# Designing an antibody Fv against biotin carboxyl carrier protein

The target is the biotin carboxyl carrier protein of acetyl-CoA carboxylase from Lactobacillaceae.

Target sequence: MNLDEIKAVMALMKQNDVTEFEYENDEQRYKLKRGSTQGVPTTQPVAPVEEAVAPVADEPTTINATMVGIFYEAPSPDEKAFVKVGDQVEKGQTIGVIEAMKMMHDVVADHAGKITKVLVANEENVEFDQPLFEIEID

Starting Fv, numbered sequentially along each chain: VH: QVQLVQSGAEVKKPGASVKVSCKASGYTFTDYDMNWVRQAPGQGLEWMGEIRPDNGNTYYDEKFQGRVTMTRDTSISTAYMELSRLRSDDTAVYYCARPDEESKTSLAYWGQGTTVTVSS VL: DIQMTQSPSFLSASVGDRVTITCRASQSKYTTIAWYQQKPEKAPKRLIYKASNLASGVPSRFSGSGSGTEFTLTISSLQPEDFATYYCQQSGWTFSTFGQGTKLEIK

Predicted starting complex, target first:
Amino acid sequence: MNLDEIKAVMALMKQNDVTEFEYENDEQRYKLKRGSTQGVPTTQPVAPVEEAVAPVADEPTTINATMVGIFYEAPSPDEKAFVKVGDQVEKGQTIGVIEAMKMMHDVVADHAGKITKVLVANEENVEFDQPLFEIEID
Amino acid sequence: QVQLVQSGAEVKKPGASVKVSCKASGYTFTDYDMNWVRQAPGQGLEWMGEIRPDNGNTYYDEKFQGRVTMTRDTSISTAYMELSRLRSDDTAVYYCARPDEESKTSLAYWGQGTTVTVSS
Amino acid sequence: DIQMTQSPSFLSASVGDRVTITCRASQSKYTTIAWYQQKPEKAPKRLIYKASNLASGVPSRFSGSGSGTEFTLTISSLQPEDFATYYCQQSGWTFSTFGQGTKLEIK
């Protein structure tokens, strides 16, 4: 295989999340590995499948940004935050605000539950679908 | 003793720019936003904008967007407001003002004002 | 556009009167209200912050009230030194706007 062919195989491996490719014919044998950290990971992607031990079944539920904008934790600079870690919230409760195009948009809890983390800072720019809160649903 | 001391009166021709300074003392300059408010003769107060002195972020009223620039120099505890492409209706007293610990949005301390006159 | 409409624009009253000045906000959410007194050729002085909190050193005859889009400043017993112009201010995270002012004259 020449260098251009190797580059093409590596690109396909990246696009399809393949970390190891092996090809052998009568004349040549090729083994290509992709590491997440440039190391020589001897572990196959099997470990990510095995990660089901901790987070796969219990992956935290998040409340995400519905638009690009600026996040505010409180109704105004002079008021307390809508919520903090440990607070119980109800479905439809306002837990934050996003300013987009000079308009304020409520961030609401889509389920009743307990806020377990705040993932966003006040006045932080947020992107569409960016996690803002972790919630433990009732 | 919190003090906000502004630069002296200015006379400008239409089309020029003016830069007003506001030197702060008696507090930690980066703890409070600096606001700029103007008042034309016989008219009401008009908020121009604010600067957050810790990071330099600015927020301008739409009326002044594109003509106003607010800056600060934290090493000398001084805020600046520059208004470009001056018109005769920019003739006003220009105030700097800051909030206090009781309210971040209302203006507890005011400079003495700087008179800017724009005339041909 | 965020606007404050202040009324009346001009008020004439006697010492001892109760006077009320009203501001209407174009936006009811995510804002706060302050009130200022300005005497001729002086910088404004804050009277009220957060709609109803009396600023330090301000006489107790001044009070603020209201919620939503309508707010009032009340002077319970007008004094001669209360001759001034009064402004309301609406502020949010990134904006502020003043009412057009109320000039209070003492009869």
């Amino acid at each position: 295989m020449n260098l251009d062919e190797i580059k093409a195989v590596m690109a396909l491996m990246k696009q399809n999340d393949v970390t190891e490719f092996e090809y052998e014919n009568d004349e040549q044998r090729y083994k290509l590995k992709r590491g997440s950290t440039q190391g020589v990971p001897t572990t196959q992607p099997v470990a990510p499948v095995e990660e089901a031990v901790a987070p796969v079944a219990d992956e935290p539920t998040t409340i995400n940004a519905t638009m690009v904008g600026i996040f505010y934790e409180a109704p105004s600079p002079d008021e307390k935050a809508f919520v903090k870690v440990g607070d119980q919230v109800e479905k439809g409760q306002t837990i934050g605000v996003i300013e987009a195009m000079k308009m304020m948009h409520d961030v609401v809890a889509d389920h009743a539950g307990k806020i377990t983390k705040v993932l966003v800072a006040n006045e932080e720019n947020v992107e569409f679908d960016q996690p803002l809160f972790e919630i433990e649903i009732d | 003793q919190v003090q906000l001391v502004q630069s002296g009166a200015e006379v400008k021709k239409p089309g020029a720019s003016v830069k007003v300074s506001c030197k702060a003392s008696g507090y930690t300059f980066t703890d409070y936003d600096m606001n700029w408010v103007r008042q034309a003769p016989g008219q009401g107060l008009e908020w121009m904008g604010e600067i957050r002195p810790d990071n330099g972020n600015t927020y301008y009223d739409e009326k002044f967007q594109g003509r106003v620039t607010m800056t600060r120099d934290t090493s000398i505890s001084t805020a600046y407001m520059e208004l470009s492409r001056l018109r005769s209706d920019d003739t006003a007293v220009y105030y700097c003002a800051r909030p206090d610990e009781e309210s971040k949005t209302s203006l507890a301390y005011w400079g003495q004002g700087t008179t800017v006159t724009v005339s041909s | 556009d965020i606007q404050m409409t202040q009324s009346p624009s001009f008020l004439s009253a006697s010492v001892g009167d109760r006077v009320t000045i009203t501001c209407r906000a174009s936006q009811s959410k995510y804002t706060t209200i302050a009130w200022y007194q300005q005497k001729p050729e002086k910088a404004p002085k804050r009277l009220i912050y957060k709609a109803s909190n009396l600023a330090s050193g301000v006489p107790s005859r001044f009070s603020g009230s209201g919620s939503g889009t309508e707010f009032t400043l009340t002077i319970s017993s007008l004094q001669p030194e209360d001759f001034a112009t009064y402004y309301c201010q609406q502020s949010g995270w990134t904006f502020s706007t003043f009412g057009q002012g109320t000039k209070l004259e003492i009869k």

Every structure and effect on binding here comes from computational prediction, not measurement.

## The light chain's first loop

Is light Tyr30Gly likely to gain or lose affinity? It is predicted to lose a great deal. In CDR-L1, Tyr30 lies against target Pro75, Phe82, Val97 and Met104 and hydrogen-bonds to target Asp106. With glycine, the complex can no longer be modelled with confidence, plausibly because nothing is left to cover that hydrophobic patch.

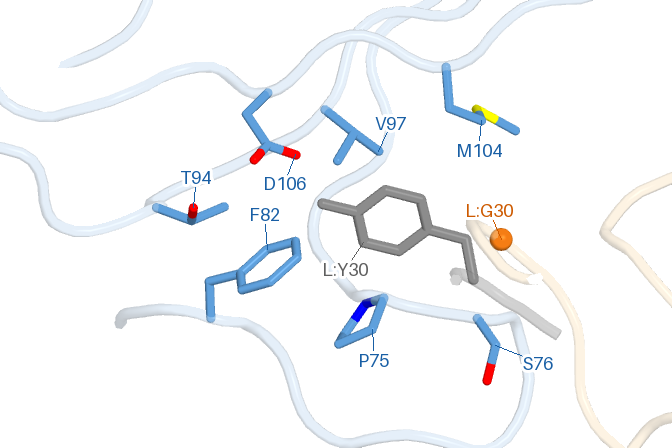
Light Tyr30Gly near target Pro75, Phe82, Val97, Met104 and Asp106, with the old side chain gray, the new residue orange and the target blue. These views use one predicted model apiece and draw its polar contacts as dashes; the text counts only contacts that most of the models share.

What about light Tyr30His: good idea or bad? Bad, as predicted binding drops. Histidine keeps the bond to target Asp106 and still meets Pro75 and Val97, but misses Phe82 and Met104. The larger ring's reach seems to matter, so the starting design remains the parent sequence.

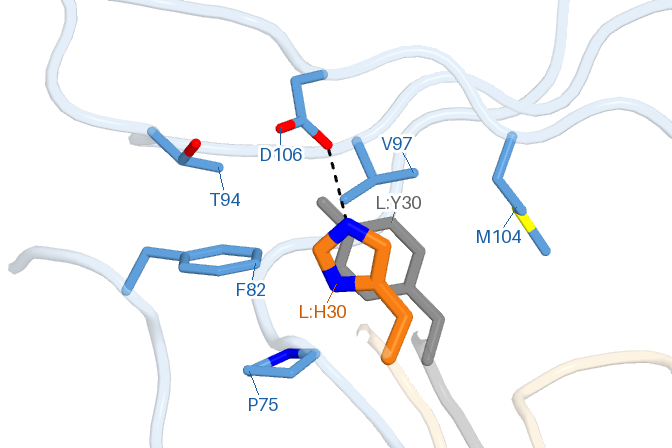
Light Tyr30His beside target Pro75, Phe82, Val97, Met104 and Asp106.

## The heavy loops and their neighbours

Does heavy Arg52Lys + heavy Thr105Leu make the binder less effective? No, it is predicted to be more effective, and this becomes the parent sequence. In CDR-H2, Arg52 forms a salt bridge with target Glu123, which lysine only grazes in this model. In CDR-H3, leucine rests against target Pro77 and Asp78 as threonine does, and bonds to Asp78 through its backbone. A more hydrophobic side chain may suit the proline, but neither mutation can be credited alone.

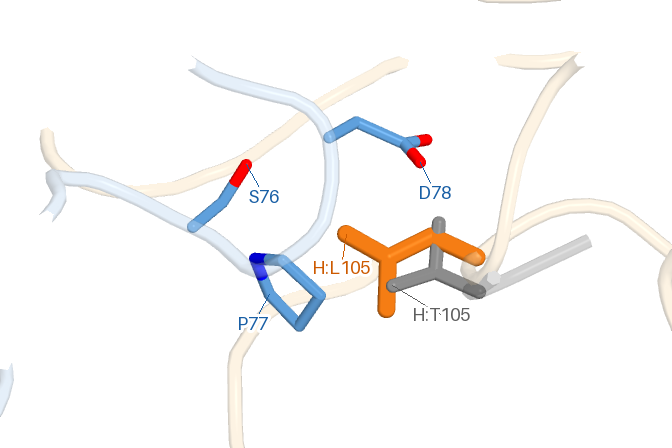
Heavy Thr105Leu beside target Ser76, Pro77 and Asp78.

Is heavy Lys104Asp + light Gly92Asp favourable or unfavourable? Strongly unfavourable in the prediction. Heavy Lys104 leans on target Pro77 and makes a backbone hydrogen bond to Asp78, while light Gly92 just brushes that proline. The variant yields no reliable arrangement to inspect. The new carboxylates may be repelled by target Asp78, or replacing glycine may crowd the site.

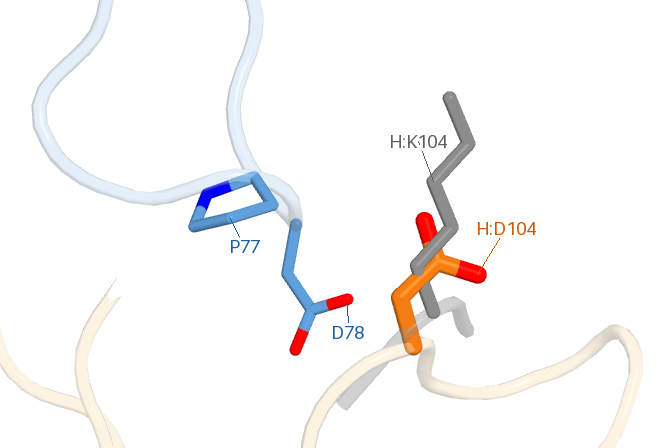
Heavy Lys104Asp beside target Pro77 and Asp78.

Should we expect heavy Ser103Thr to gain or lose affinity? Probably neither; modelled affinity holds. Both residues carry a hydroxyl and hydrogen-bond to target Asp78. Elsewhere, heavy Tyr59 gains a bond to target Glu123 and light Thr94 settles against target Tyr72, while heavy Leu105 loses its backbone bond to target Asp78. Serine stays.

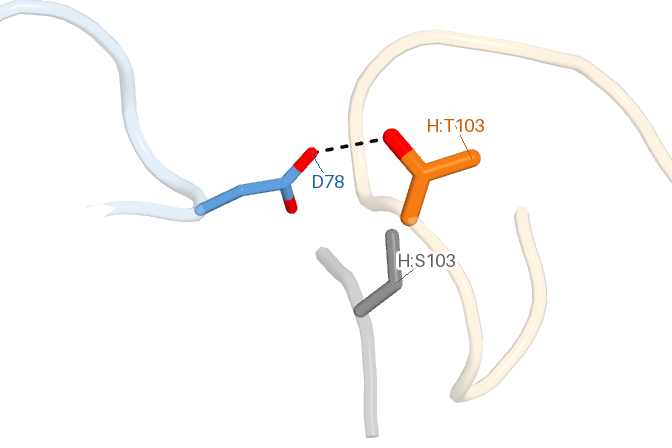
Heavy Ser103Thr next to target Asp78.

Is heavy Leu105Phe a good idea? No, predicted binding falls steeply. Leucine fits against target Pro77 and Asp78, whereas phenylalanine leaves the binder without a trustworthy placement. A reasonable inference is that the rigid ring is too bulky for this spot.

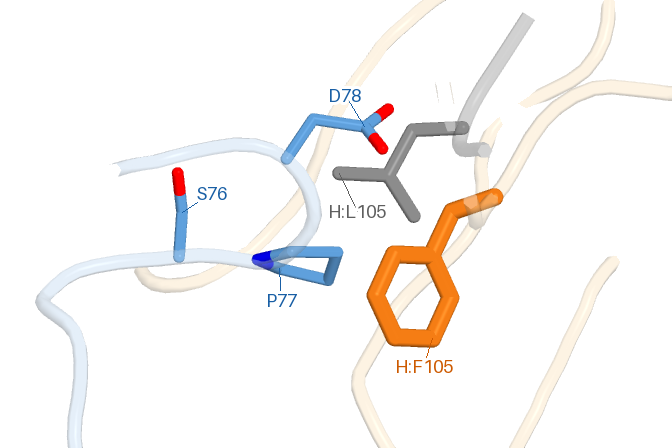
Heavy Leu105Phe beside target Ser76, Pro77 and Asp78.

## The third loops of both chains

Does heavy Ser103Arg + light Thr94Val weaken the binder? No, it is predicted to be about equally effective, and the parent sequence stands. Arginine gives up serine's bond to target Asp78. Heavy Lys104 and Leu105 lose their backbone bonds to that residue too, and Leu105 stops packing against it.

Gains elsewhere may compensate. Light Thr94 only skims target Tyr72 and Glu99, but valine sits against Tyr72 and Glu123. Heavy Tyr59 meets target Ile70 and bonds to the backbone of Glu123, and light Gln27 bonds to the backbone of target Lys102.

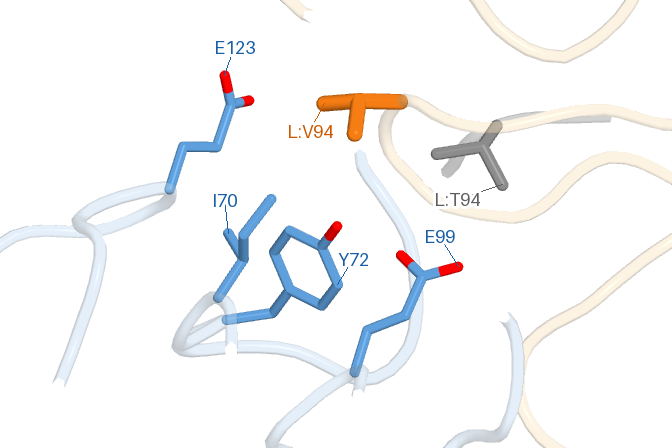
Light Thr94Val among target Ile70, Tyr72, Glu99 and Glu123.

Would you call heavy Lys104Tyr + light Trp93Tyr favourable or unfavourable? Unfavourable, according to the prediction. Heavy Tyr104 keeps lysine's contacts but lacks its charge. In CDR-L3, Trp93 spreads across target Tyr72, Ala74, Ser76, Pro77, Met104, Asn122 and Glu123, and bonds to the backbone of Ala74. Tyrosine keeps that bond and adds target Pro75 but loses Asn122 and Glu123, while light Thr94 gains packing against target Glu99. Either the lost charge or the smaller ring could be responsible.

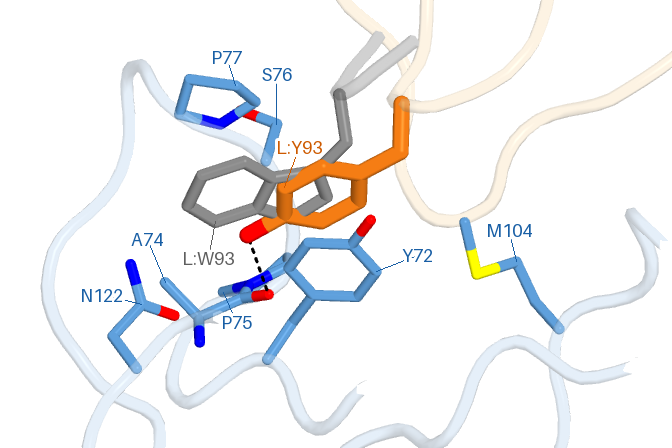
Light Trp93Tyr among target Tyr72, Ala74, Pro75, Ser76, Pro77, Met104 and Asn122.

Will heavy Leu105Ile raise or lower affinity? Neither is expected, and leucine stays. Isoleucine still covers target Pro77 but loses both the packing and the backbone bond with Asp78, and heavy Lys104 comes off the proline. Those particular contacts appear dispensable.

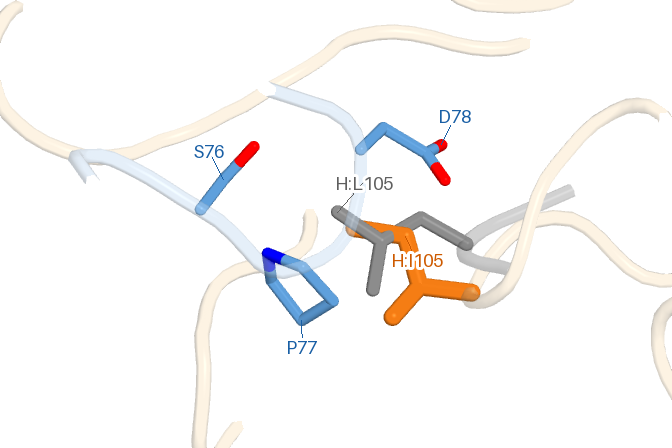
Heavy Leu105Ile beside target Ser76, Pro77 and Asp78.

How about heavy Leu105Asn + light Trp93Gln: good or bad? Neither, really; predicted binding holds steady, and the pair is not kept. Asparagine retains only target Pro77. Glutamine covers less than tryptophan, meeting target Tyr72, Ser76 and Pro77, but it keeps the bond to Ala74 and adds a backbone bond to Glu99.

The binder also shifts on the target. Heavy Ser103 and Lys104 lose their bonds to target Asp78, while heavy Tyr59 engages target Ile70 and the Glu123 backbone, and heavy Asp61 forms a salt bridge with target Lys102. The rearrangement may offset the losses, so this round does not show that either mutation is harmless alone.

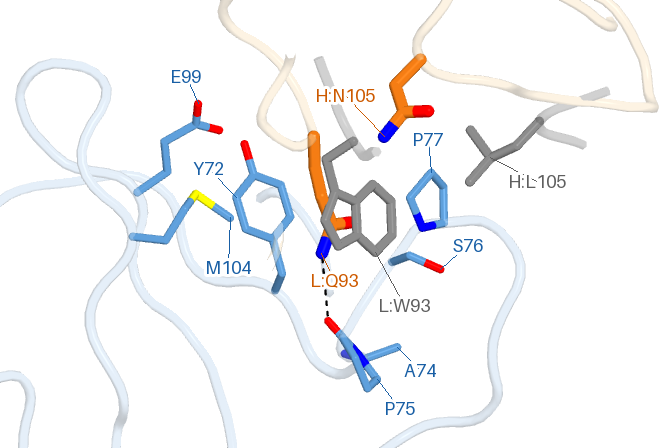
Light Trp93Gln + heavy Leu105Asn with target Tyr72, Ala74, Ser76, Pro77 and Glu99.

## The light chain's first and third loops

Does light Thr31Tyr make the binder less effective? No, predicted binding improves, and the mutation joins the parent sequence. Threonine has no consistent contact with the target, and tyrosine only just reaches target Glu79. So faint a contact does not explain the gain.

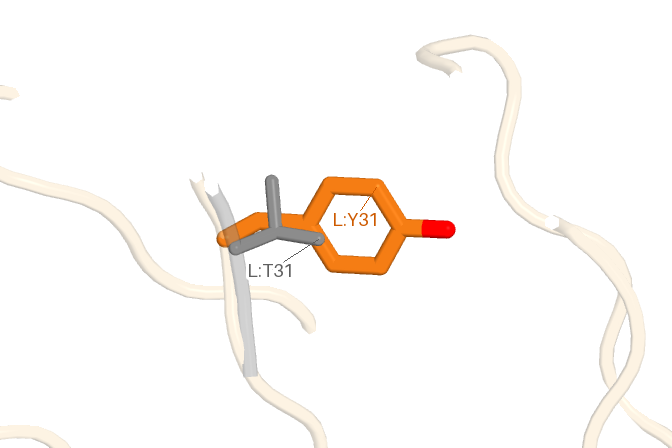
Light Thr31Tyr, with no target residue close enough to be drawn.

Is light Tyr30Arg + light Trp93Tyr favourable for binding? It is predicted to be highly unfavourable. Arginine makes a salt bridge with target Asp106 and keeps Met104, but leaves Pro75, Phe82 and Val97. Light Tyr93 keeps the hydrogen bond to target Ala74 and adds Pro75, but no longer packs against Ala74, Asn122 or Glu123. Heavy Tyr59 gains packing and a bond with target Glu99. The mutations cannot be separated here, though the result fits the earlier signs that light position 30 needs to cover the hydrophobic patch.

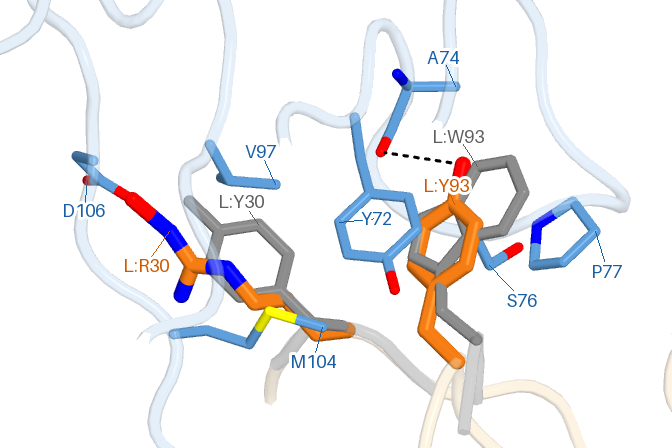
Light Tyr30Arg + light Trp93Tyr with target Tyr72, Ala74, Pro77, Val97, Met104 and Asp106.

Is light Thr94Ser likely to gain or lose affinity? It is predicted to gain, and it enters the parent sequence. Threonine makes only glancing contact with target Tyr72 and Glu99, whereas serine hydrogen-bonds to Glu99. Dropping the methyl group may let the hydroxyl turn toward the carboxylate. The improvement comes even though heavy Leu105 loses its backbone bond to target Asp78.

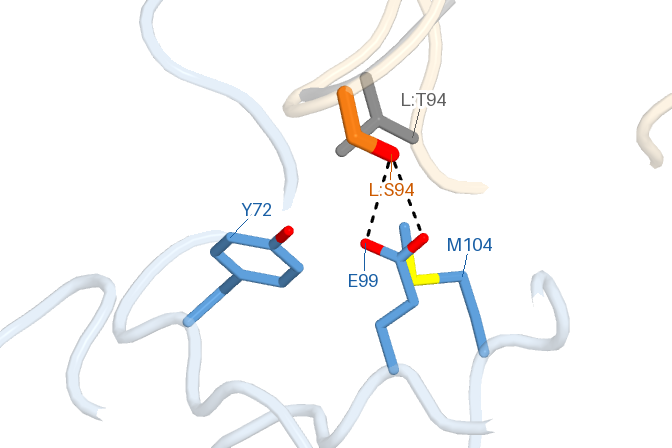
Light Thr94Ser beside target Tyr72, Glu99 and Met104.

## Around target Asp78

Heavy Lys104Leu: good idea or bad? Bad, with a large drop in predicted binding. Leucine keeps the backbone bond to target Asp78 but loses lysine's packing against Pro77. That packing also disappears with heavy Leu105Ile at no evident cost, so the likelier cause may be the loss of positive charge near target Asp78, although no salt bridge is modelled there.

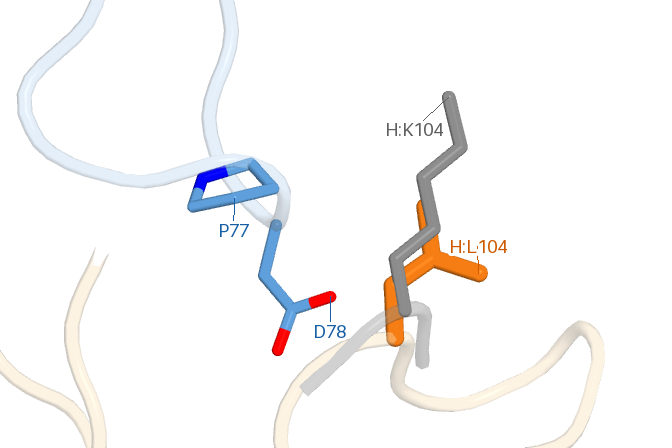
Heavy Lys104Leu beside target Pro77 and Asp78.

Is heavy Ser103Tyr + light Lys50Arg favourable or unfavourable? Neither; the prediction looks neutral, and the parent sequence is unchanged. Tyrosine trades serine's hydrogen bond to target Asp78 for packing. In CDR-L2, Lys50 rests against the same aspartate, while arginine finds no lasting contact. Heavy Leu105 regains its backbone bond there, and these changes may roughly cancel.

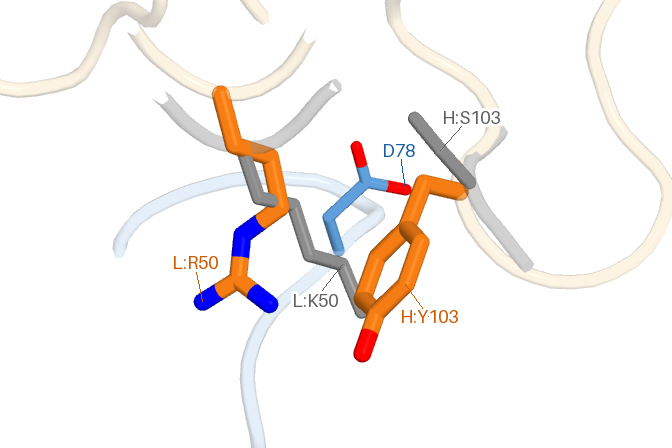
Heavy Ser103Tyr + light Lys50Arg around target Asp78.

## The whole interface

The best design carries heavy Arg52Lys + heavy Thr105Leu + light Thr31Tyr + light Thr94Ser. It is predicted to bind far better than the start, with a confidently modelled interface.

Final sequence: VH: QVQLVQSGAEVKKPGASVKVSCKASGYTFTDYDMNWVRQAPGQGLEWMGEIKPDNGNTYYDEKFQGRVTMTRDTSISTAYMELSRLRSDDTAVYYCARPDEESKLSLAYWGQGTTVTVSS VL: DIQMTQSPSFLSASVGDRVTITCRASQSKYYTIAWYQQKPEKAPKRLIYKASNLASGVPSRFSGSGSGTEFTLTISSLQPEDFATYYCQQSGWSFSTFGQGTKLEIK

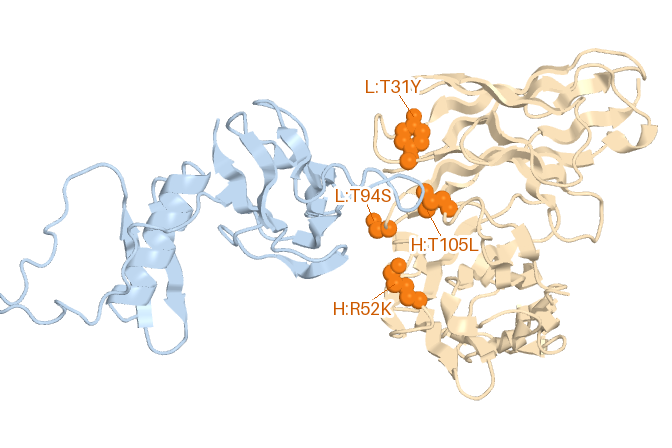
The final complex, with the target pale blue, the binder pale orange and the side chains that differ from the start as orange spheres.

So what does this target want from a binder? On the light chain, the predictions favor tyrosine at 30, covering target Pro75, Phe82, Val97 and Met104 while bonding to Asp106. They favor a small hydroxyl side chain at light 94 for target Glu99 and, for unclear reasons, tyrosine at light 31. Light Trp93 supplies the broadest contact, although glutamine is tolerated in one pair that shifts the binder.

On the heavy chain, they favor lysine at 104 and a medium-sized side chain such as leucine or isoleucine at 105, both beside target Pro77. Heavy 103 appears permissive. Salt bridges complete the final model: heavy Lys52 with target Glu123, heavy Glu62 with target Lys102, and light Lys29 with target Asp106, though none is tested alone.

The predictions argue against uncovering the patch beneath light Tyr30, removing the positive charge at heavy 104, or putting a bulky ring at heavy 105. Tyrosine at light 93 and aspartate at light 92 also deserve caution, though each appears only alongside another suspect mutation.